Student: An arginine on a helix of our target, an acyl-CoA thioesterase from Mycobacteriales, has two loops of a nanobody binder resting against it.

The target's sequence is MTEPFRVRLQLRWGDCDQLGHINNVMYLEYAQEARLRFLRELAGAAAHSIGAIVVRRVEIDFDRSLQYTAEGIDVQVWVLKVGTSSFTLRHRIFDPEGNVYSTVDAIAVAVDLESGTSRPIPDDVRRILAEQILDA

The starting nanobody is QVQLVESGGGLVQAGGSLRLSCGASGTFTKLLAMGWYRQASGKQRELVASITDTGKINYADSVKGRFTISRDNAKNTVYLQMNSLKPEDTAVYYCKAIVNRDDEAKVYWGQGTQVTVSS

Computed backbone of the complex, before any changes:
Amino acid sequence: MTEPFRVRLQLRWGDCDQLGHINNVMYLEYAQEARLRFLRELAGAAAHSIGAIVVRRVEIDFDRSLQYTAEGIDVQVWVLKVGTSSFTLRHRIFDPEGNVYSTVDAIAVAVDLESGTSRPIPDDVRRILAEQILDA
Amino acid sequence: QVQLVESGGGLVQAGGSLRLSCGASGTFTKLLAMGWYRQASGKQRELVASITDTGKINYADSVKGRFTISRDNAKNTVYLQMNSLKPEDTAVYYCKAIVNRDDEAKVYWGQGTQVTVSS
Repeated sequence: MTEPFRVRLQLRWGDCDQLGHINNVMYLEYAQEARLRFLRELAGAAAHSIGAIVVRRVEIDFDRSLQYTAEGIDVQVWVLKVGTSSFTLRHRIFDPEGNVYSTVDAIAVAVDLESGTSRPIPDDVRRILAEQILDA
Repeated sequence: QVQLVESGGGLVQAGGSLRLSCGASGTFTKLLAMGWYRQASGKQRELVASITDTGKINYADSVKGRFTISRDNAKNTVYLQMNSLKPEDTAVYYCKAIVNRDDEAKVYWGQGTQVTVSS
């Protein structure tokens, strides 16, 4: 069992609200950036496309307020579940000291770009995603 | 549920051989992949070899040419032939299976079998 995918992201002063904290909506942006890098790295390592997906639903917990820091923030990404046409990704936003700021769960749906409708995840892609399953 | 049963571990002198075996049993629609991982004391678990339902095989660089993975589809069993064993191959070896169960992909692990290679 390997460690979950992890990326360090830089923060910007423009991400802050009037209280000097990172705007809560930015957690979704950080999760999205980490998710895209995760999927790109996964496809590259497997030498196999993941295919077209859309995010159907996002659930986010705001555990701690995040203040600007030049050191940035870490995001871990892993797979919780792989269904027929969808899979669930968990994103944990945390700092080097291990403080968890937010948990974001996103349900991604495999889609046929031409028709715009959902489609079953092919077995090869199911295997690739399942390699990244970790418990919550 | 799915159970993985490993066997074939033990103590062997450097240069020797061992064959590991792992059988998958239980309820599932399709066995997508099986493989072997190992964990040496104080280190992270690492891939050793894997084989998919279509026969695609992947080996860690450290075992290429020495280890061979194979599969008996009728028995849902995977084997790891380990030749030219070295002390650095000492680890607990874990079987992993990825299965389809109806509409969900699931991962199962065996309990592990110890391989010890003495000089």

How do they meet?

Tutor: That arginine is R127, touched by the binder's A33 in CDR1 and T52 in CDR2. CDR3 runs between the same helical stretch and the target's K81 to T84. Numbering is sequential along each chain, with no antibody scheme. Every structure and binding effect here is computed, not measured.

Student: Is the first step, K30->S/N100->S, expected to enhance or reduce affinity?

Tutor: It is expected to reduce it sharply. The binder's K30 in CDR1 forms a salt bridge with the target's D123, and N100 in CDR3 hydrogen-bonds to D123 and R126. With both swaps, no reliable pose emerges. Serine may be too short to reach those partners, though we can't apportion the blame.

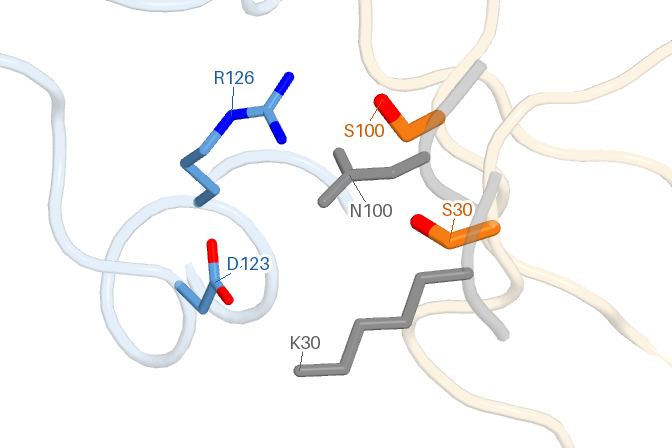
K30->S/N100->S beside D123 and R126, with old side chains gray, new ones orange and target residues blue. Only one of the repeated predictions is pictured each time, with dashes for its possible hydrogen bonds; the text counts only contacts that most of the models share.

Student: Is R101->K likely to gain or lose affinity?

Tutor: Likely to gain, and it becomes the current lead. This CDR3 position keeps its positive charge, and neither side chain touches the target consistently, so the contacts don't explain the improvement.

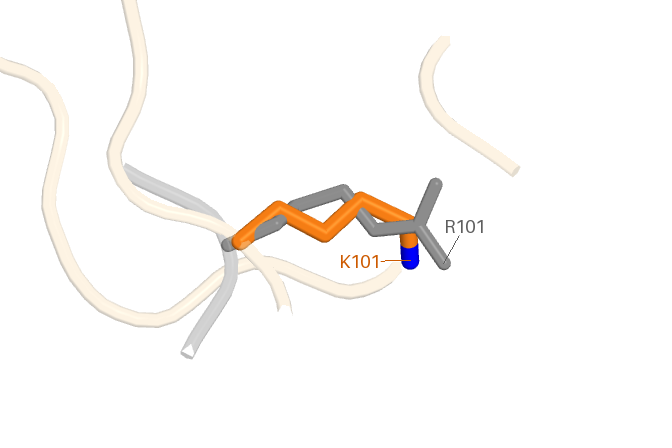
R101->K, with no target residue near enough to draw.

Student: How is binding affected by N100->D?

Tutor: Hardly at all, in the prediction, so we keep asparagine. Its hydrogen bonds to the target's D123 and R126 give way to a salt bridge with R126. Aspartate has a similar shape but cannot donate a hydrogen bond to D123, so the gain and loss may cancel.

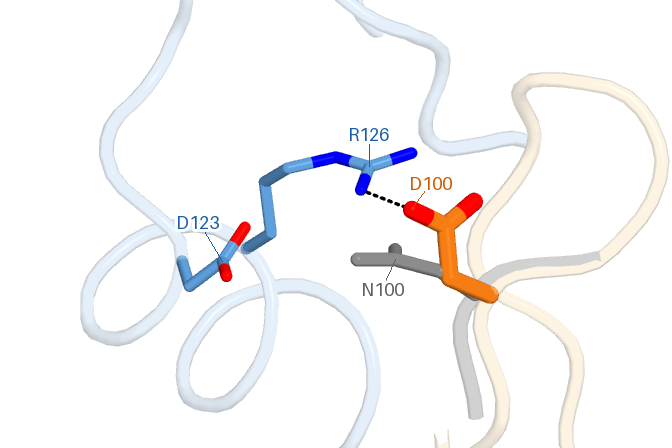
N100->D beside the target's D123 and R126.

Student: What does N100->Y/V107->A do to the interaction?

Tutor: It is predicted to loosen it greatly, and the binder's placement becomes uncertain. In CDR3, a bulky ring replaces the amide that bonds to the target's D123 and R126, while alanine trims the valine lying against A130 and I133. Crowding, lost packing or both could be responsible.

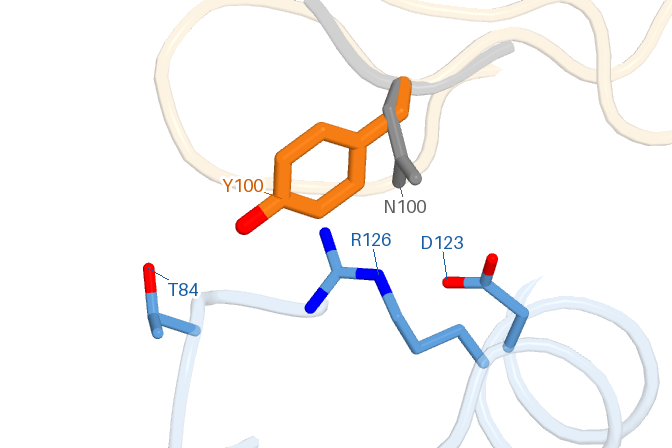
N100->Y, overlaid on the lead's pose, near the target's T84, D123 and R126.

Student: Suppose A105->N were present. Would this be a poorer binder?

Tutor: Yes, much poorer by prediction, with no dependable pose. A105 in CDR3 nestles against the target's V82, and their backbones share a hydrogen bond. Pairing backbones brings the chains close, which probably leaves little room for a larger, polar side chain.

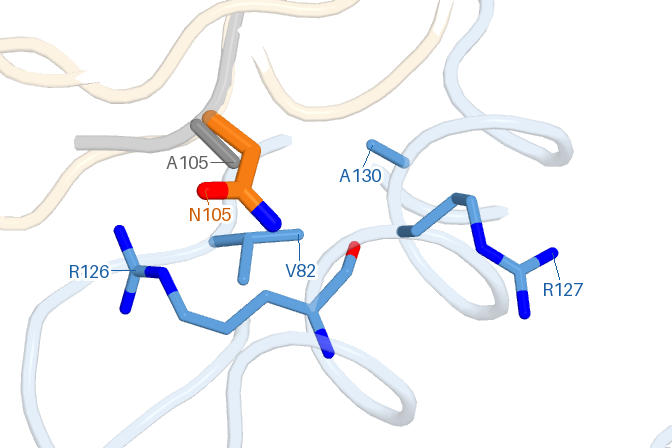
A105->N, overlaid on the lead's pose, among the target's V82, R126, R127 and A130.

Student: How does predicted affinity change with I98->V/A105->G?

Tutor: It falls steeply, and the complex has no convincing arrangement. I98 in CDR3 lies against the target's A130 and E131, and A105 against V82. Each swap removes a carbon, and glycine also makes the backbone more flexible. A snug fit may be slackening, but neither swap is isolated.

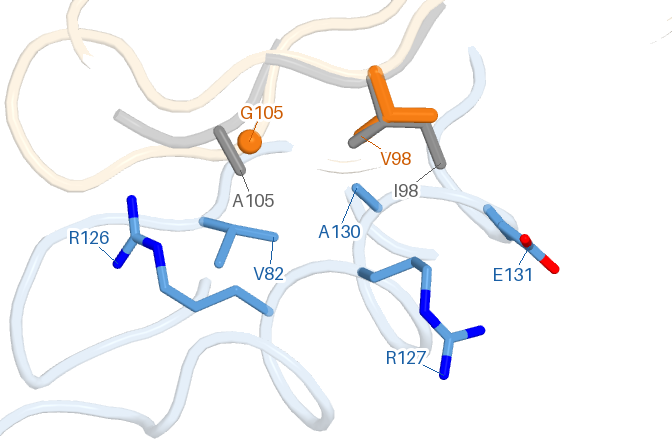
I98->V/A105->G, overlaid on the lead's pose, with the target's V82, R126, R127, A130 and E131.

Student: Should we expect I98->W to enhance affinity or reduce it?

Tutor: Expect a large reduction. Isoleucine's packing against the target's A130 and E131 gives way to an unresolved pose. Tryptophan is hydrophobic too, but its broad, rigid ring probably cannot fit the same space against the helix.

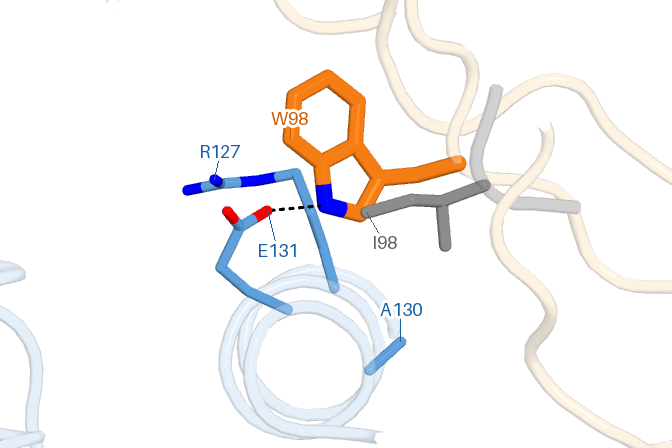
I98->W near the target's R127, A130 and E131.

Student: Would the L32->I variant probably gain affinity or lose it?

Tutor: It would probably lose a great deal. L32 in CDR1 rests on the target's D123, whereas the variant has no trustworthy placement. The two side chains are isomers, but isoleucine branches closer to the backbone, which may disturb the fit or the loop's shape.

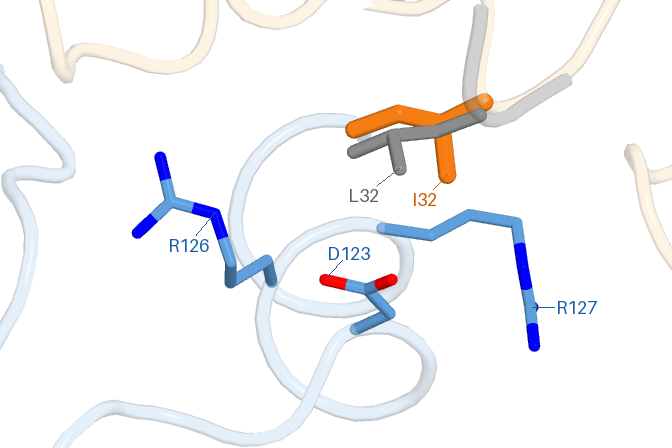
L32->I near the target's D123, R126 and R127.

Student: What effect does D103->S have on binding?

Tutor: None to speak of in the model, and the current lead stays. This CDR3 residue hydrogen-bonds to the target's T84 through its backbone, and serine keeps that bonding. The negative charge therefore seems dispensable.

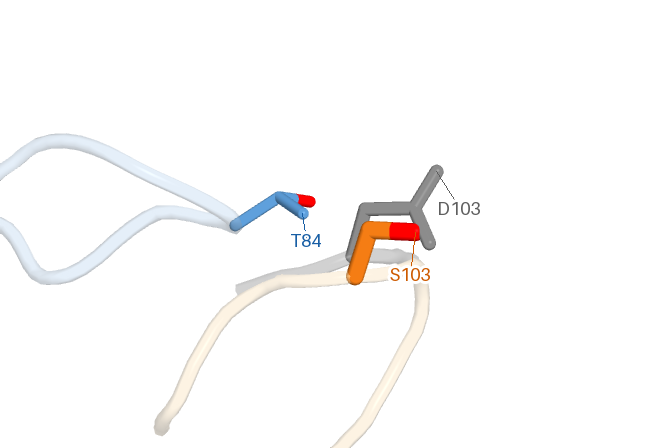
D103->S beside the target's T84.

Student: Tell me what D53->S/K56->T does to the interaction.

Tutor: It tightens the predicted interaction, and both CDR2 swaps join the current lead. The binder's D53 sits near the target's D123, negative beside negative, while K56 only grazes A46. Neither replacement makes a lasting contact. Relief of charge repulsion is a plausible reason, though the swaps come together and either could contribute.

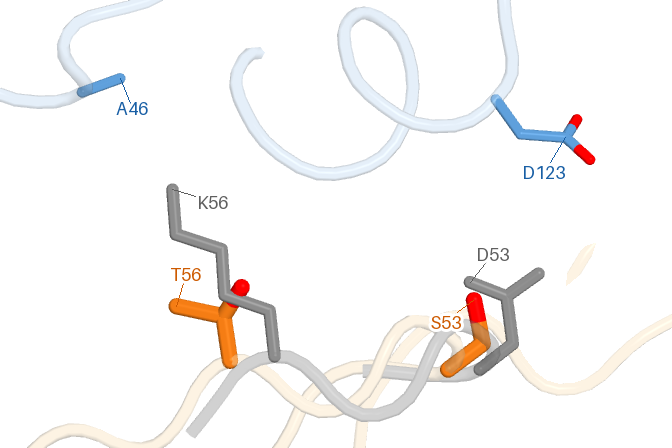
D53->S/K56->T with the target's A46 and D123.

Student: With T52->W, would the nanobody bind more poorly?

Tutor: Yes, far more poorly, the model suggests. T52 in CDR2 sits against the target's R127. Tryptophan can stack on arginine in principle, but here no credible pose results, perhaps because a space suited to threonine cannot hold the ring.

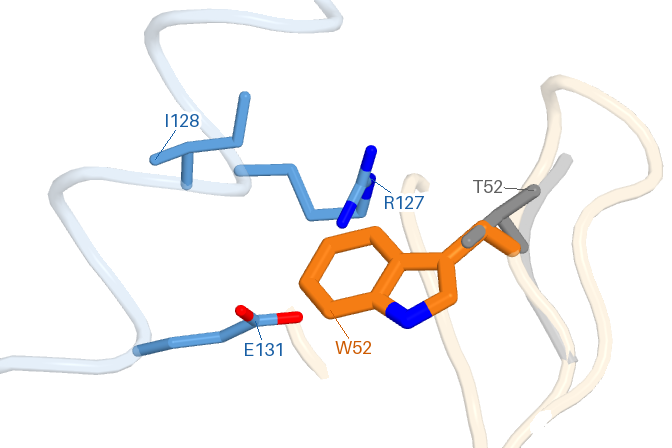
T52->W, overlaid on the lead's pose, near the target's R127, I128 and E131.

Student: What happens to predicted affinity with A33->S?

Tutor: It rises, and the current lead takes on this swap. Both residues at this CDR1 position lean on the target's R127. A small hydroxyl may suit the arginine's polar surroundings, but no new hydrogen bond to the target appears, so that is conjecture.

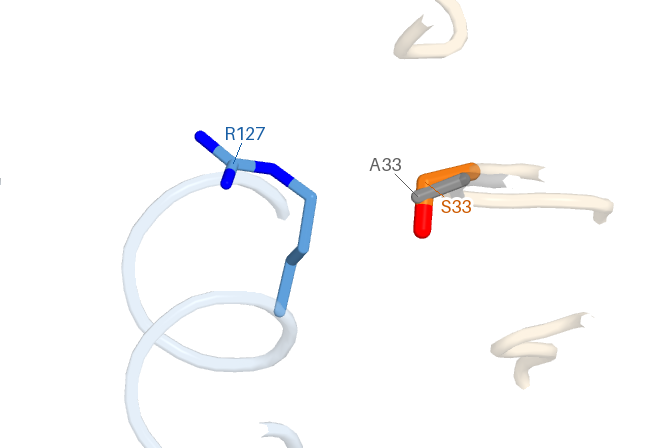
A33->S beside the target's R127.

Student: Is T54->K/D103->L expected to strengthen or weaken binding?

Tutor: To weaken it greatly, with no well-defined pose. T54 in CDR2 only brushes the target's D124, and D103 supplies the backbone link to T84. Since serine is tolerated at 103, lost charge alone is an unlikely cause. Leucine's greasy bulk or the long lysine could be the trouble.

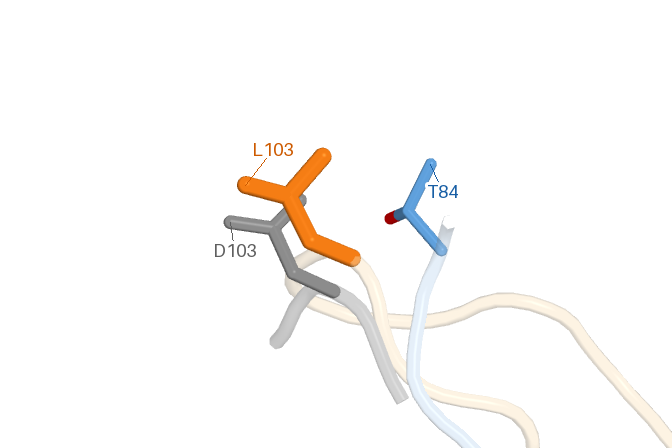
D103->L beside the target's T84.

Student: Is a gain or a loss of affinity likelier for V107->T?

Tutor: A loss, and a large one. In the current lead, V107 presses against the target's A130. Threonine, nearly the same shape, instead hydrogen-bonds to that residue's backbone. The new bond apparently cannot repay the lost nonpolar packing and the cost of taking a hydroxyl out of water.

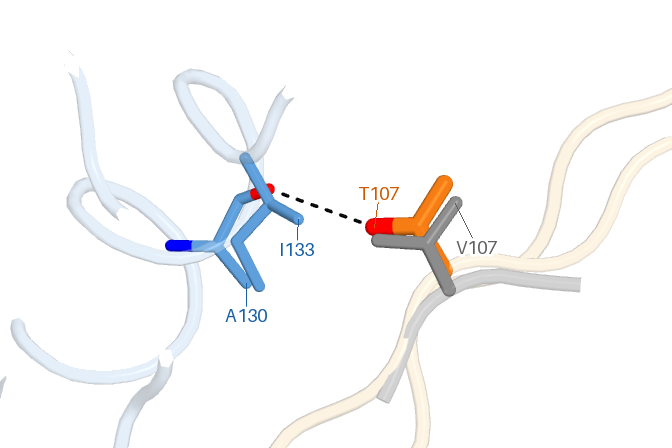
V107->T near the target's A130 and I133.

Student: How is binding affected by N100->Y alone?

Tutor: Very negatively, according to the prediction. The hydrogen bonds to the target's D123 and R126 give way to an uncertain pose. Tyrosine is thus enough to do the damage without V107->A. Given that aspartate is tolerated, this position seems to need a polar group of about asparagine's size.

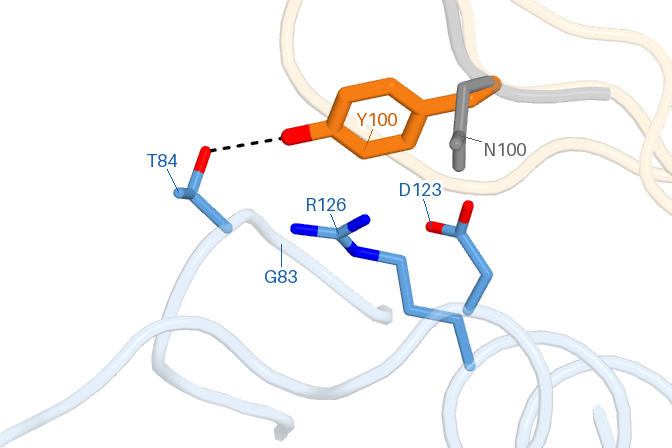
N100->Y among the target's G83, T84, D123 and R126.

Student: And what does I98->L do to the interaction?

Tutor: It loosens it considerably in the model. Leucine touches the target's R127, A130 and E131, just as isoleucine does in the current lead. Yet the binder's A105 loses its contact with R126, and V107 its contact with A130. Isoleucine's exact shape may seat the rest of CDR3, which would also fit the results with tryptophan and the valine-containing pair.

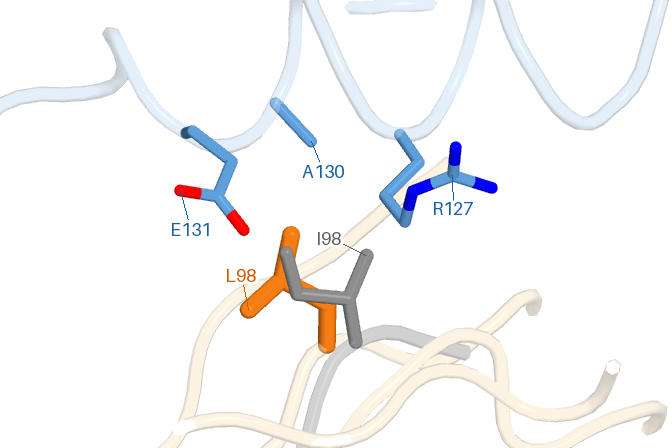
I98->L near the target's R127, A130 and E131.

Student: Which design comes out best overall?

Tutor: The one carrying A33->S/D53->S/K56->T/R101->K. It is predicted to bind far better than the starting nanobody, with a confidently modelled interface.

Its sequence is QVQLVESGGGLVQAGGSLRLSCGASGTFTKLLSMGWYRQASGKQRELVASITSTGTINYADSVKGRFTISRDNAKNTVYLQMNSLKPEDTAVYYCKAIVNKDDEAKVYWGQGTQVTVSS

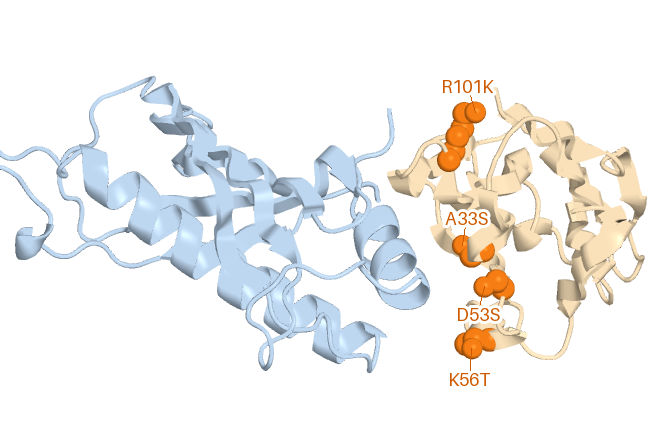
The final complex, with the target pale blue, the binder pale orange and side chains that differ from the start as orange spheres.

Student: So what does this target want from a binder?

Tutor: The predictions favor a close fit along its helical stretch. Around the target's D123 and R126, keep the binder's K30 for its salt bridge, leucine at 32, and asparagine or aspartate at 100. Against R127, they favor small polar residues, S33 and T52. Against A130, they favor the branched, nonpolar I98 and V107.

On the other side of CDR3, preserve the backbone bonds from the binder's 103 to the target's T84 and from 105 to V82, with aspartate or serine at 103 and alanine at 105. Lysine at 101 is preferred for unclear reasons, as is the pair S53 and T56, possibly because it removes an acid near D123.

Avoid large rings at 52, 98 and 100, asparagine at 105 and a hydroxyl at 107. Be wary even of exchanging leucine and isoleucine at 32 or 98, where the predictions appear to depend on exact shape.